# Side-chain changes in a minibinder against FliJ

The target is the flagellar export protein FliJ from Paraburkholderia.

Target sequence: MTIERTVTSLARLVALRGREVDRLSLDLAGKRAQCERQRHTLARMENLKDSMEPGIVADARGYNPALALNRADYQVVLQDLIEMQRATLVRHETDVAESHDAFSHAAIKHKSLDTVLQRKQQMLQQAHAVREQKRQDQMATQAWLRQAHP

Starting minibinder: MTKEEQIAELQELHSIFDTLKNDAVEEARTTGSKEVKRSQEAIAKYLRILMGMVARDIETYKAM

A model of the two together, with the target as the first chain:
Amino acid sequence: MTIERTVTSLARLVALRGREVDRLSLDLAGKRAQCERQRHTLARMENLKDSMEPGIVADARGYNPALALNRADYQVVLQDLIEMQRATLVRHETDVAESHDAFSHAAIKHKSLDTVLQRKQQMLQQAHAVREQKRQDQMATQAWLRQAHP
Amino acid sequence: MTKEEQIAELQELHSIFDTLKNDAVEEARTTGSKEVKRSQEAIAKYLRILMGMVARDIETYKAM
């Protein structure tokens, strides 16, 4: 296998790994967006629960015991809902961490291979430059010899 | 607070729960995670329970 063929094969592998890094980056971004939506939903549930705390319900002239009891029932169910949403958020956070690790691993492997490719491309460019300089020197020598024998 | 104002607050609460329920249903439909799907379906179920409780409270106030 020639040096040119080796560089071509390596360039294809680097490109393939680059596309895998891009795919994992998009997956990570999607998982982060899902996680943020779930954080926002949880925050809304918590704010709603806080806004439903018994307030001035015990005003003797405006007190309604049925309404006060119903607010307590809402609190119990809403608290159960909040705990379930927190568990969902933990799962999304775990998914983000796993996706981040997969992306990081692939990015490191891609960068390492790309570094090797760049070094081999540089060596190939240097080899071509040496050959071209020899060609120019040979042409100059032939031109000089023609001038010396009119 | 008037009876009508209390009913309006409960109708708004029902609307908020409905929005959160629809968000959970959509997350359950679009997720690739079986575990997340199950969790979001359960959350939607609880929100339907809360909506039912609000509807009963609205009827209670209308009857007062």

Nothing here was tested in the laboratory: all structures and effects on binding are a model's predictions.

## Helix 2 opposite the target's Gln85 and Asp73

The first candidate makes the change Ile43→His in the binder's second helix, where isoleucine packs against the target's Leu81, Met84 and Gln85. The change is computed to be unfavorable, and the starting design stays. Histidine still meets Leu81 and Met84 and forms a hydrogen bond to Gln85, but a polar ring probably suits this largely oily patch less well than an aliphatic side chain.

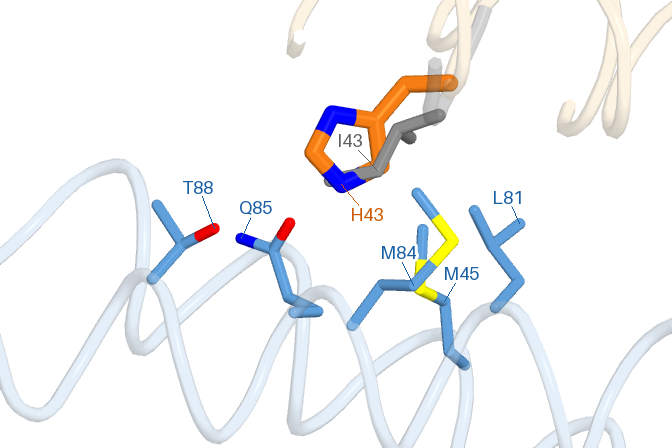
Ile43→His near the target's Leu81, Met84 and Gln85, with the old side chain gray, the new one orange and target residues blue. Here and below, any dashes link polar atoms that lie close in one sampled model; the discussion ignores those that don't recur across predictions.

Further along helix 2, Met53→Arg replaces a side chain lying against the target's Asp73 and Tyr74. Computed binding goes up, making this the best design so far. Arginine keeps the Tyr74 contact and forms a salt bridge with Asp73. Contacts also shift elsewhere, including a new hydrogen bond from the binder's Asp23 to the target's Thr41. The gain may come partly from no longer holding a hydrophobic side chain beside a charged carboxylate.

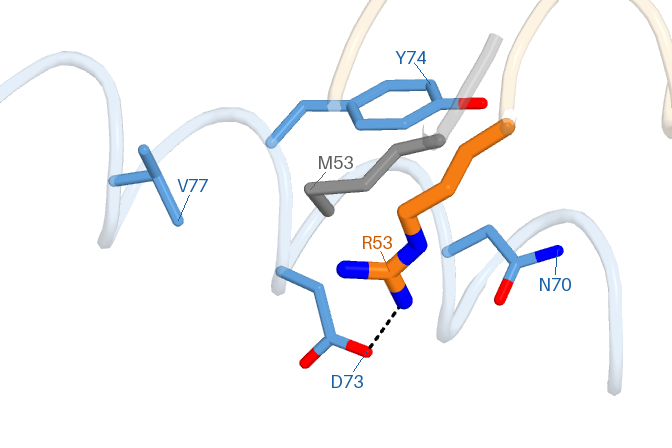
Met53→Arg beside the target's Asp73 and Tyr74.

Arg53→Leu changes the same residue, now paired with the target's Asp73 and resting on Tyr74. This is predicted to weaken binding, so arginine stays. Leucine packs on Tyr74, but the salt bridge and the distant bond to Thr41 are gone. Like methionine, it is probably a poor neighbor for Asp73.

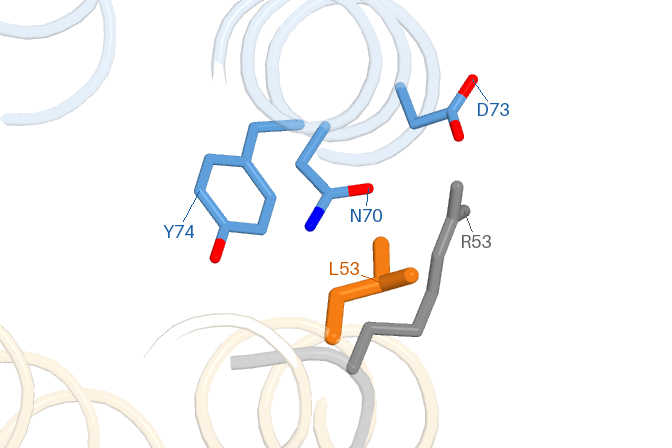
Arg53→Leu with the target's Asn70, Asp73 and Tyr74.

## The start of helix 1

Gln6→Asn shortens a binder residue that has no lasting contact with FliJ. Computed binding holds level, and the change is not kept. Asparagine only grazes the target's loop residue Gly62, likely too little to matter. A hydrogen bond also appears between the binder's Arg53 and the target's Asn70, without evident benefit.

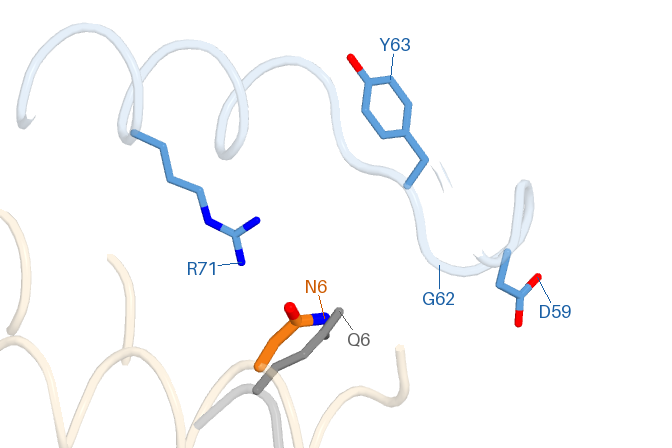
Gln6→Asn near the target's Asp59, Gly62 and Tyr63.

## Helix 2 along the target's Leu81, Tyr74 and Asn70

In the best design so far, the binder's Tyr46 leans on the target's Leu81. Tyr46→His is predicted to be tolerated, with no gain, so tyrosine remains. Histidine packs on the same leucine, suggesting that a smaller ring can do this job.

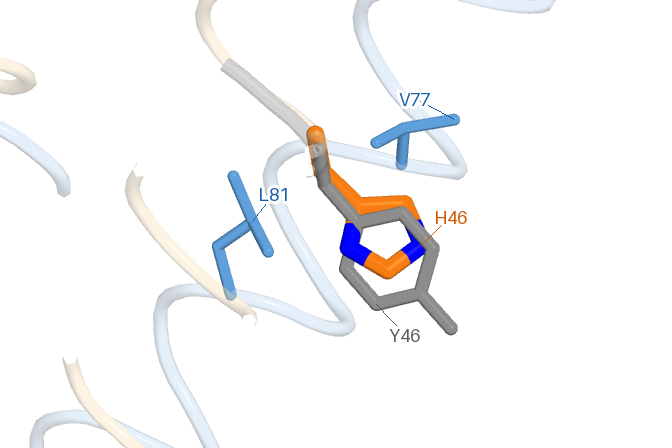
Tyr46→His beside the target's Val77 and Leu81.

Arg53→Gly removes the side chain that bridges to the target's Asp73 and packs on Tyr74. Computed binding is essentially unchanged, and arginine is retained. Glycine makes only a backbone hydrogen bond to Tyr74, so the salt bridge appears dispensable. One reading fits all four residues tried here: a hydrophobic side chain beside Asp73 carries a cost that both arginine and glycine avoid.

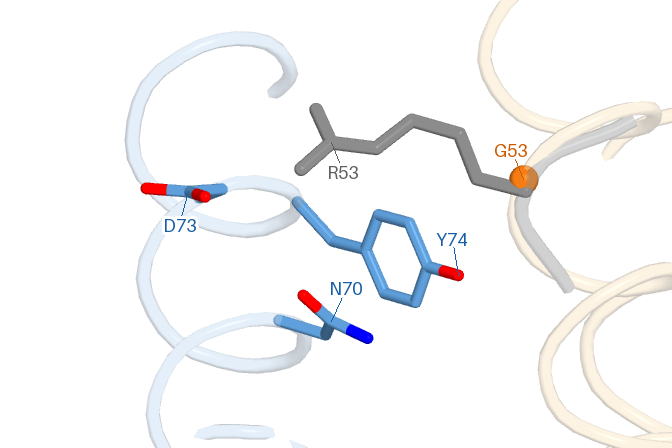
Arg53→Gly opposite the target's Asp73 and Tyr74.

The next candidate carries Asp57→His, at a binder residue that hydrogen-bonds to the target's Asn70 and Tyr74 and touches Leu67. The change is computed to be neutral and is set aside. Histidine preserves those hydrogen bonds and packs on Asn70 instead of Leu67. Hydrogen bonding therefore seems to matter more here than negative charge.

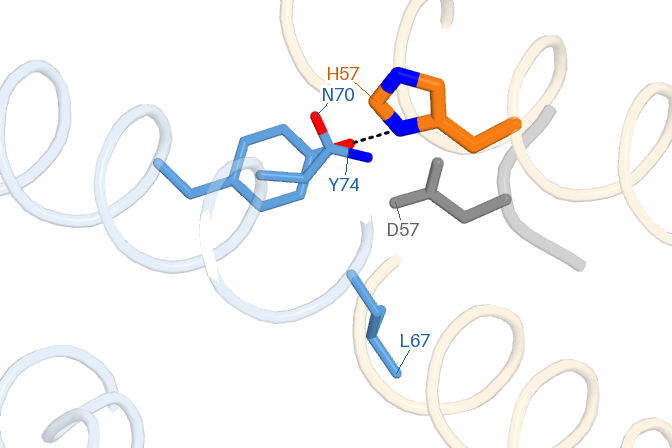
Asp57→His among the target's Leu67, Asn70 and Tyr74.

## The rim of the interface

Thr19→Leu alters a residue in the binder's first helix that only brushes the target's Arg44. Predicted binding stays about where it was, so threonine stays too. Leucine makes equally faint contact, and its extra hydrophobic surface presumably finds little to bury against.

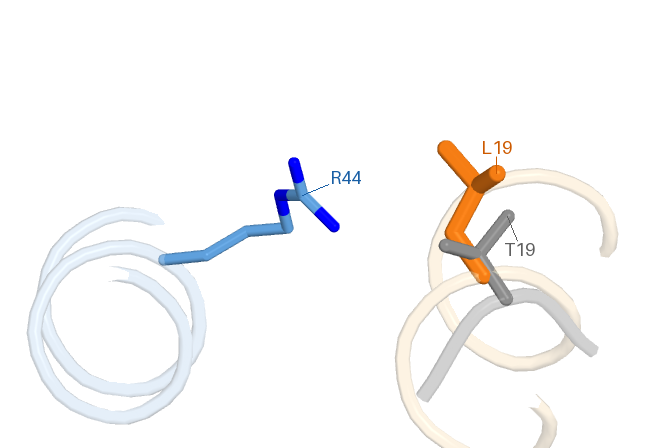
Thr19→Leu near the target's Arg44.

In the loop between the binder's helices, Ser33 just reaches the target's Arg91. Ser33→Val is predicted to be tolerated but is not adopted, since it brings no advantage. Valine does pack on Arg91, though leaning on a flexible, charged side chain is probably worth little.

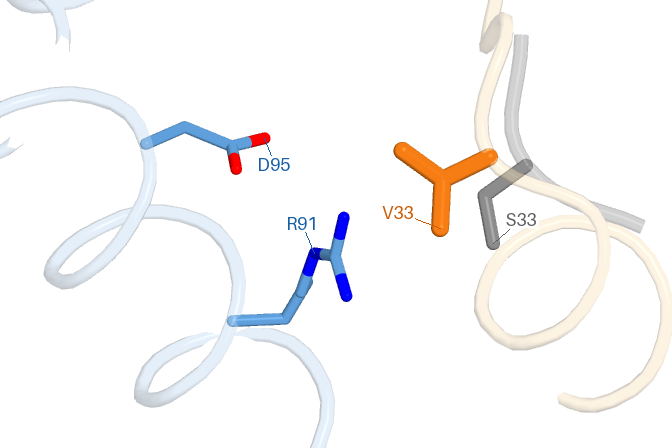
Ser33→Val near the target's Arg91 and Asp95.

Tyr61→Ile, near the end of helix 2, replaces a ring that packs on the target's Leu67. Computed binding hardly moves, and tyrosine remains. Isoleucine makes only glancing contact with Leu67, which suggests that the ring's packing contributes little.

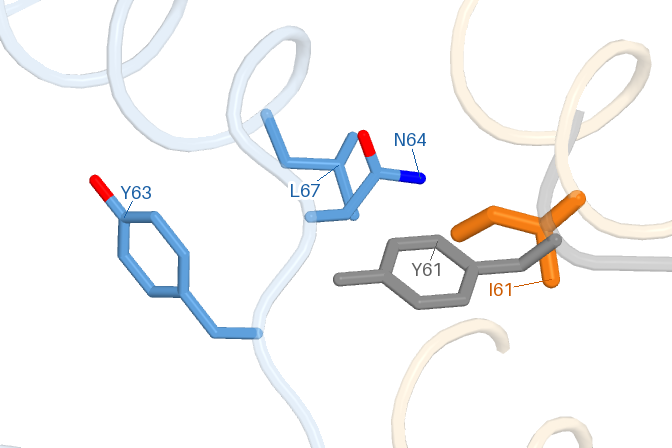
Tyr61→Ile beside the target's Asn64 and Leu67.

Ala42→Arg lengthens a helix 2 residue that scarcely meets the target's Met84. The effect on binding is computed to be negligible, so alanine is kept. Arginine now packs on Met84, but it gains no charged partner, and the added contact may be too peripheral to help.

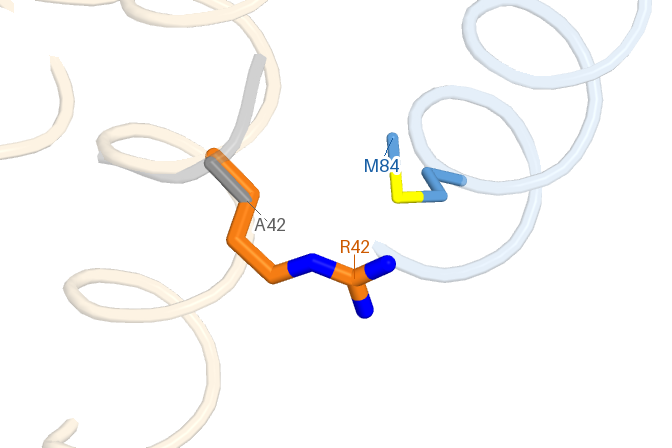
Ala42→Arg next to the target's Met84.

## The hydrophobic middle of the interface

The binder's Leu50 sits against the target's Tyr74 and Val77, and this candidate makes the change Leu50→Met. It is predicted to be tolerated, without displacing the best design so far. Methionine packs on the same residues, as might be expected of a similarly sized hydrophobic side chain.

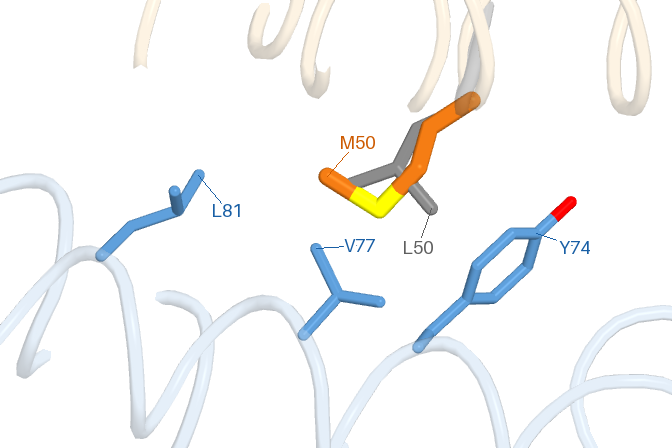
Leu50→Met against the target's Tyr74 and Val77.

Ile16→Val trims a helix 1 residue that rests on the target's Leu48. Computed binding is much the same, and isoleucine stays. Valine still reaches Leu48, so the missing carbon seems unimportant in this pose.

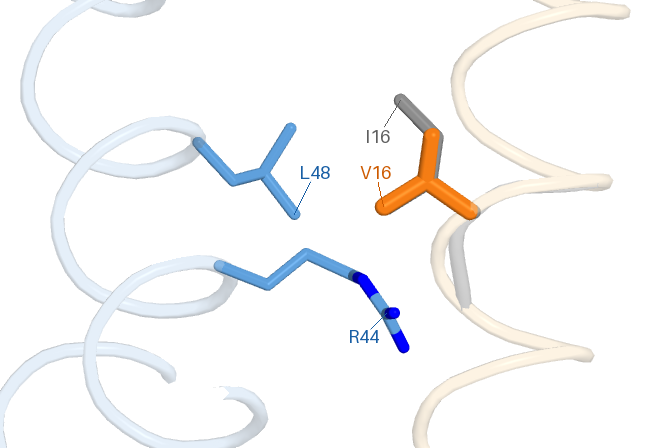
Ile16→Val beside the target's Arg44 and Leu48.

The binder's Val54 packs on the target's Tyr74 and hydrogen-bonds to it through the backbone. Val54→Ala is computed to be neutral and is not carried forward. Alanine keeps the backbone bond but loses the packing, while the binder's Phe17 comes into contact with Tyr74, perhaps compensating.

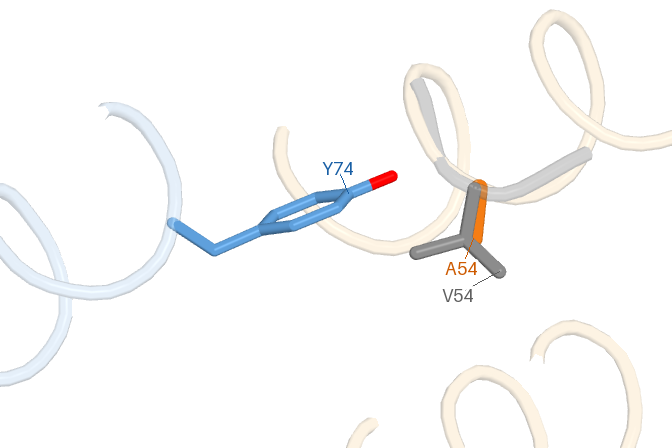
Val54→Ala next to the target's Tyr74.

Ile43→Leu returns to the helix 2 position that, in the best design so far, packs on the target's Leu81 and Met84. The change is predicted to be advantageous and is kept. Leucine itself packs only on Met84, but the whole binder settles into a different pose. In helix 1, Glu9 now packs on the target's Met52, Leu10 meets Tyr74, and Glu12 forms a salt bridge with Arg44. Meanwhile the binder's Phe17 leaves the target's Leu48, and its Asp23 and Glu27 lose hydrogen bonds to the target's Thr41 and Gln34.

Unlike histidine, leucine keeps this position hydrophobic, and its different branching may let helix 1 seat better. The local contacts alone do not explain the gain.

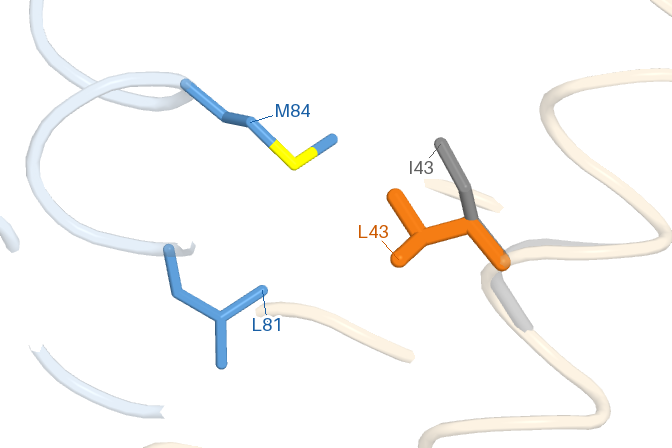
Ile43→Leu near the target's Leu81 and Met84, with the old binder superimposed on the new pose.

In this pose the binder's Leu20, in helix 1, packs on the target's Met45 and Leu81. Leu20→Lys leaves computed binding about level, so leucine remains. Lysine gives up that packing and hydrogen-bonds to the target's Gln85, while the binder's Leu50 gains contact with the target's Val77. The gains and losses may roughly cancel.

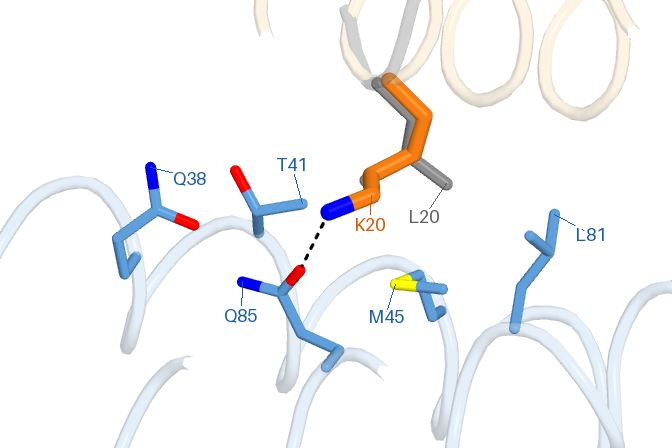
Leu20→Lys among the target's Met45, Leu81 and Gln85.

## The complete interface

The best design overall carries Met53→Arg and Ile43→Leu. Its computed binding is far better than that of the starting design, and its interface is predicted with confidence.

Final sequence: MTKEEQIAELQELHSIFDTLKNDAVEEARTTGSKEVKRSQEALAKYLRILMGRVARDIETYKAM

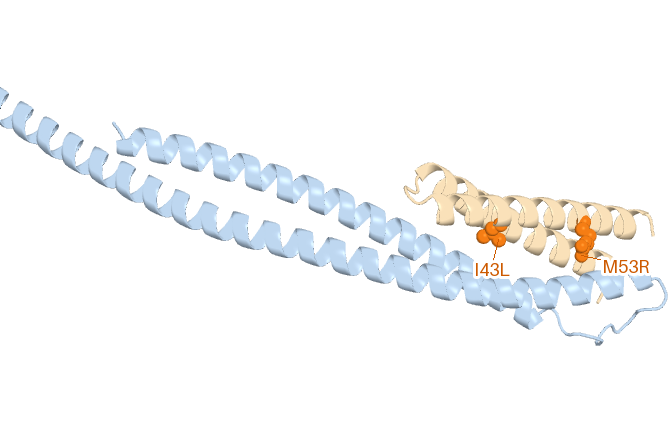
The final complex, with the target pale blue, the binder pale orange and the side chains that differ from the start shown as orange spheres.

The predictions favor a binder that covers FliJ's hydrophobic helical surface with nonpolar side chains. The binder's Leu13 and Ile16 cover the target's Leu48; Leu10, Leu13 and Val54 meet Tyr74; Phe17, Leu20 and Leu47 gather on Leu81; and Leu43 rests on Met84. Several of these positions were never varied, so their importance is inferred from contacts alone. Of the residues tried at binder position 43, leucine is favored. Positions 16, 50 and 54 accepted other nonpolar residues in the earlier pose, and position 20 accepts lysine in the final one.

Around this core, the modelled interface pairs polar groups. The binder's Glu9 and Glu12 form salt bridges with the target's Arg71 and Arg44. Binder position 57 takes a side chain that can hydrogen-bond to the target's Asn70 and Tyr74, either aspartate or histidine. Position 53, opposite the target's Asp73, favors arginine, although glycine does about as well.

The predictions argue against methionine or leucine at binder position 53 and against histidine at position 43. The changes tried at rim positions 6, 19, 33, 42 and 61 bring no computed gain, even where they add a contact.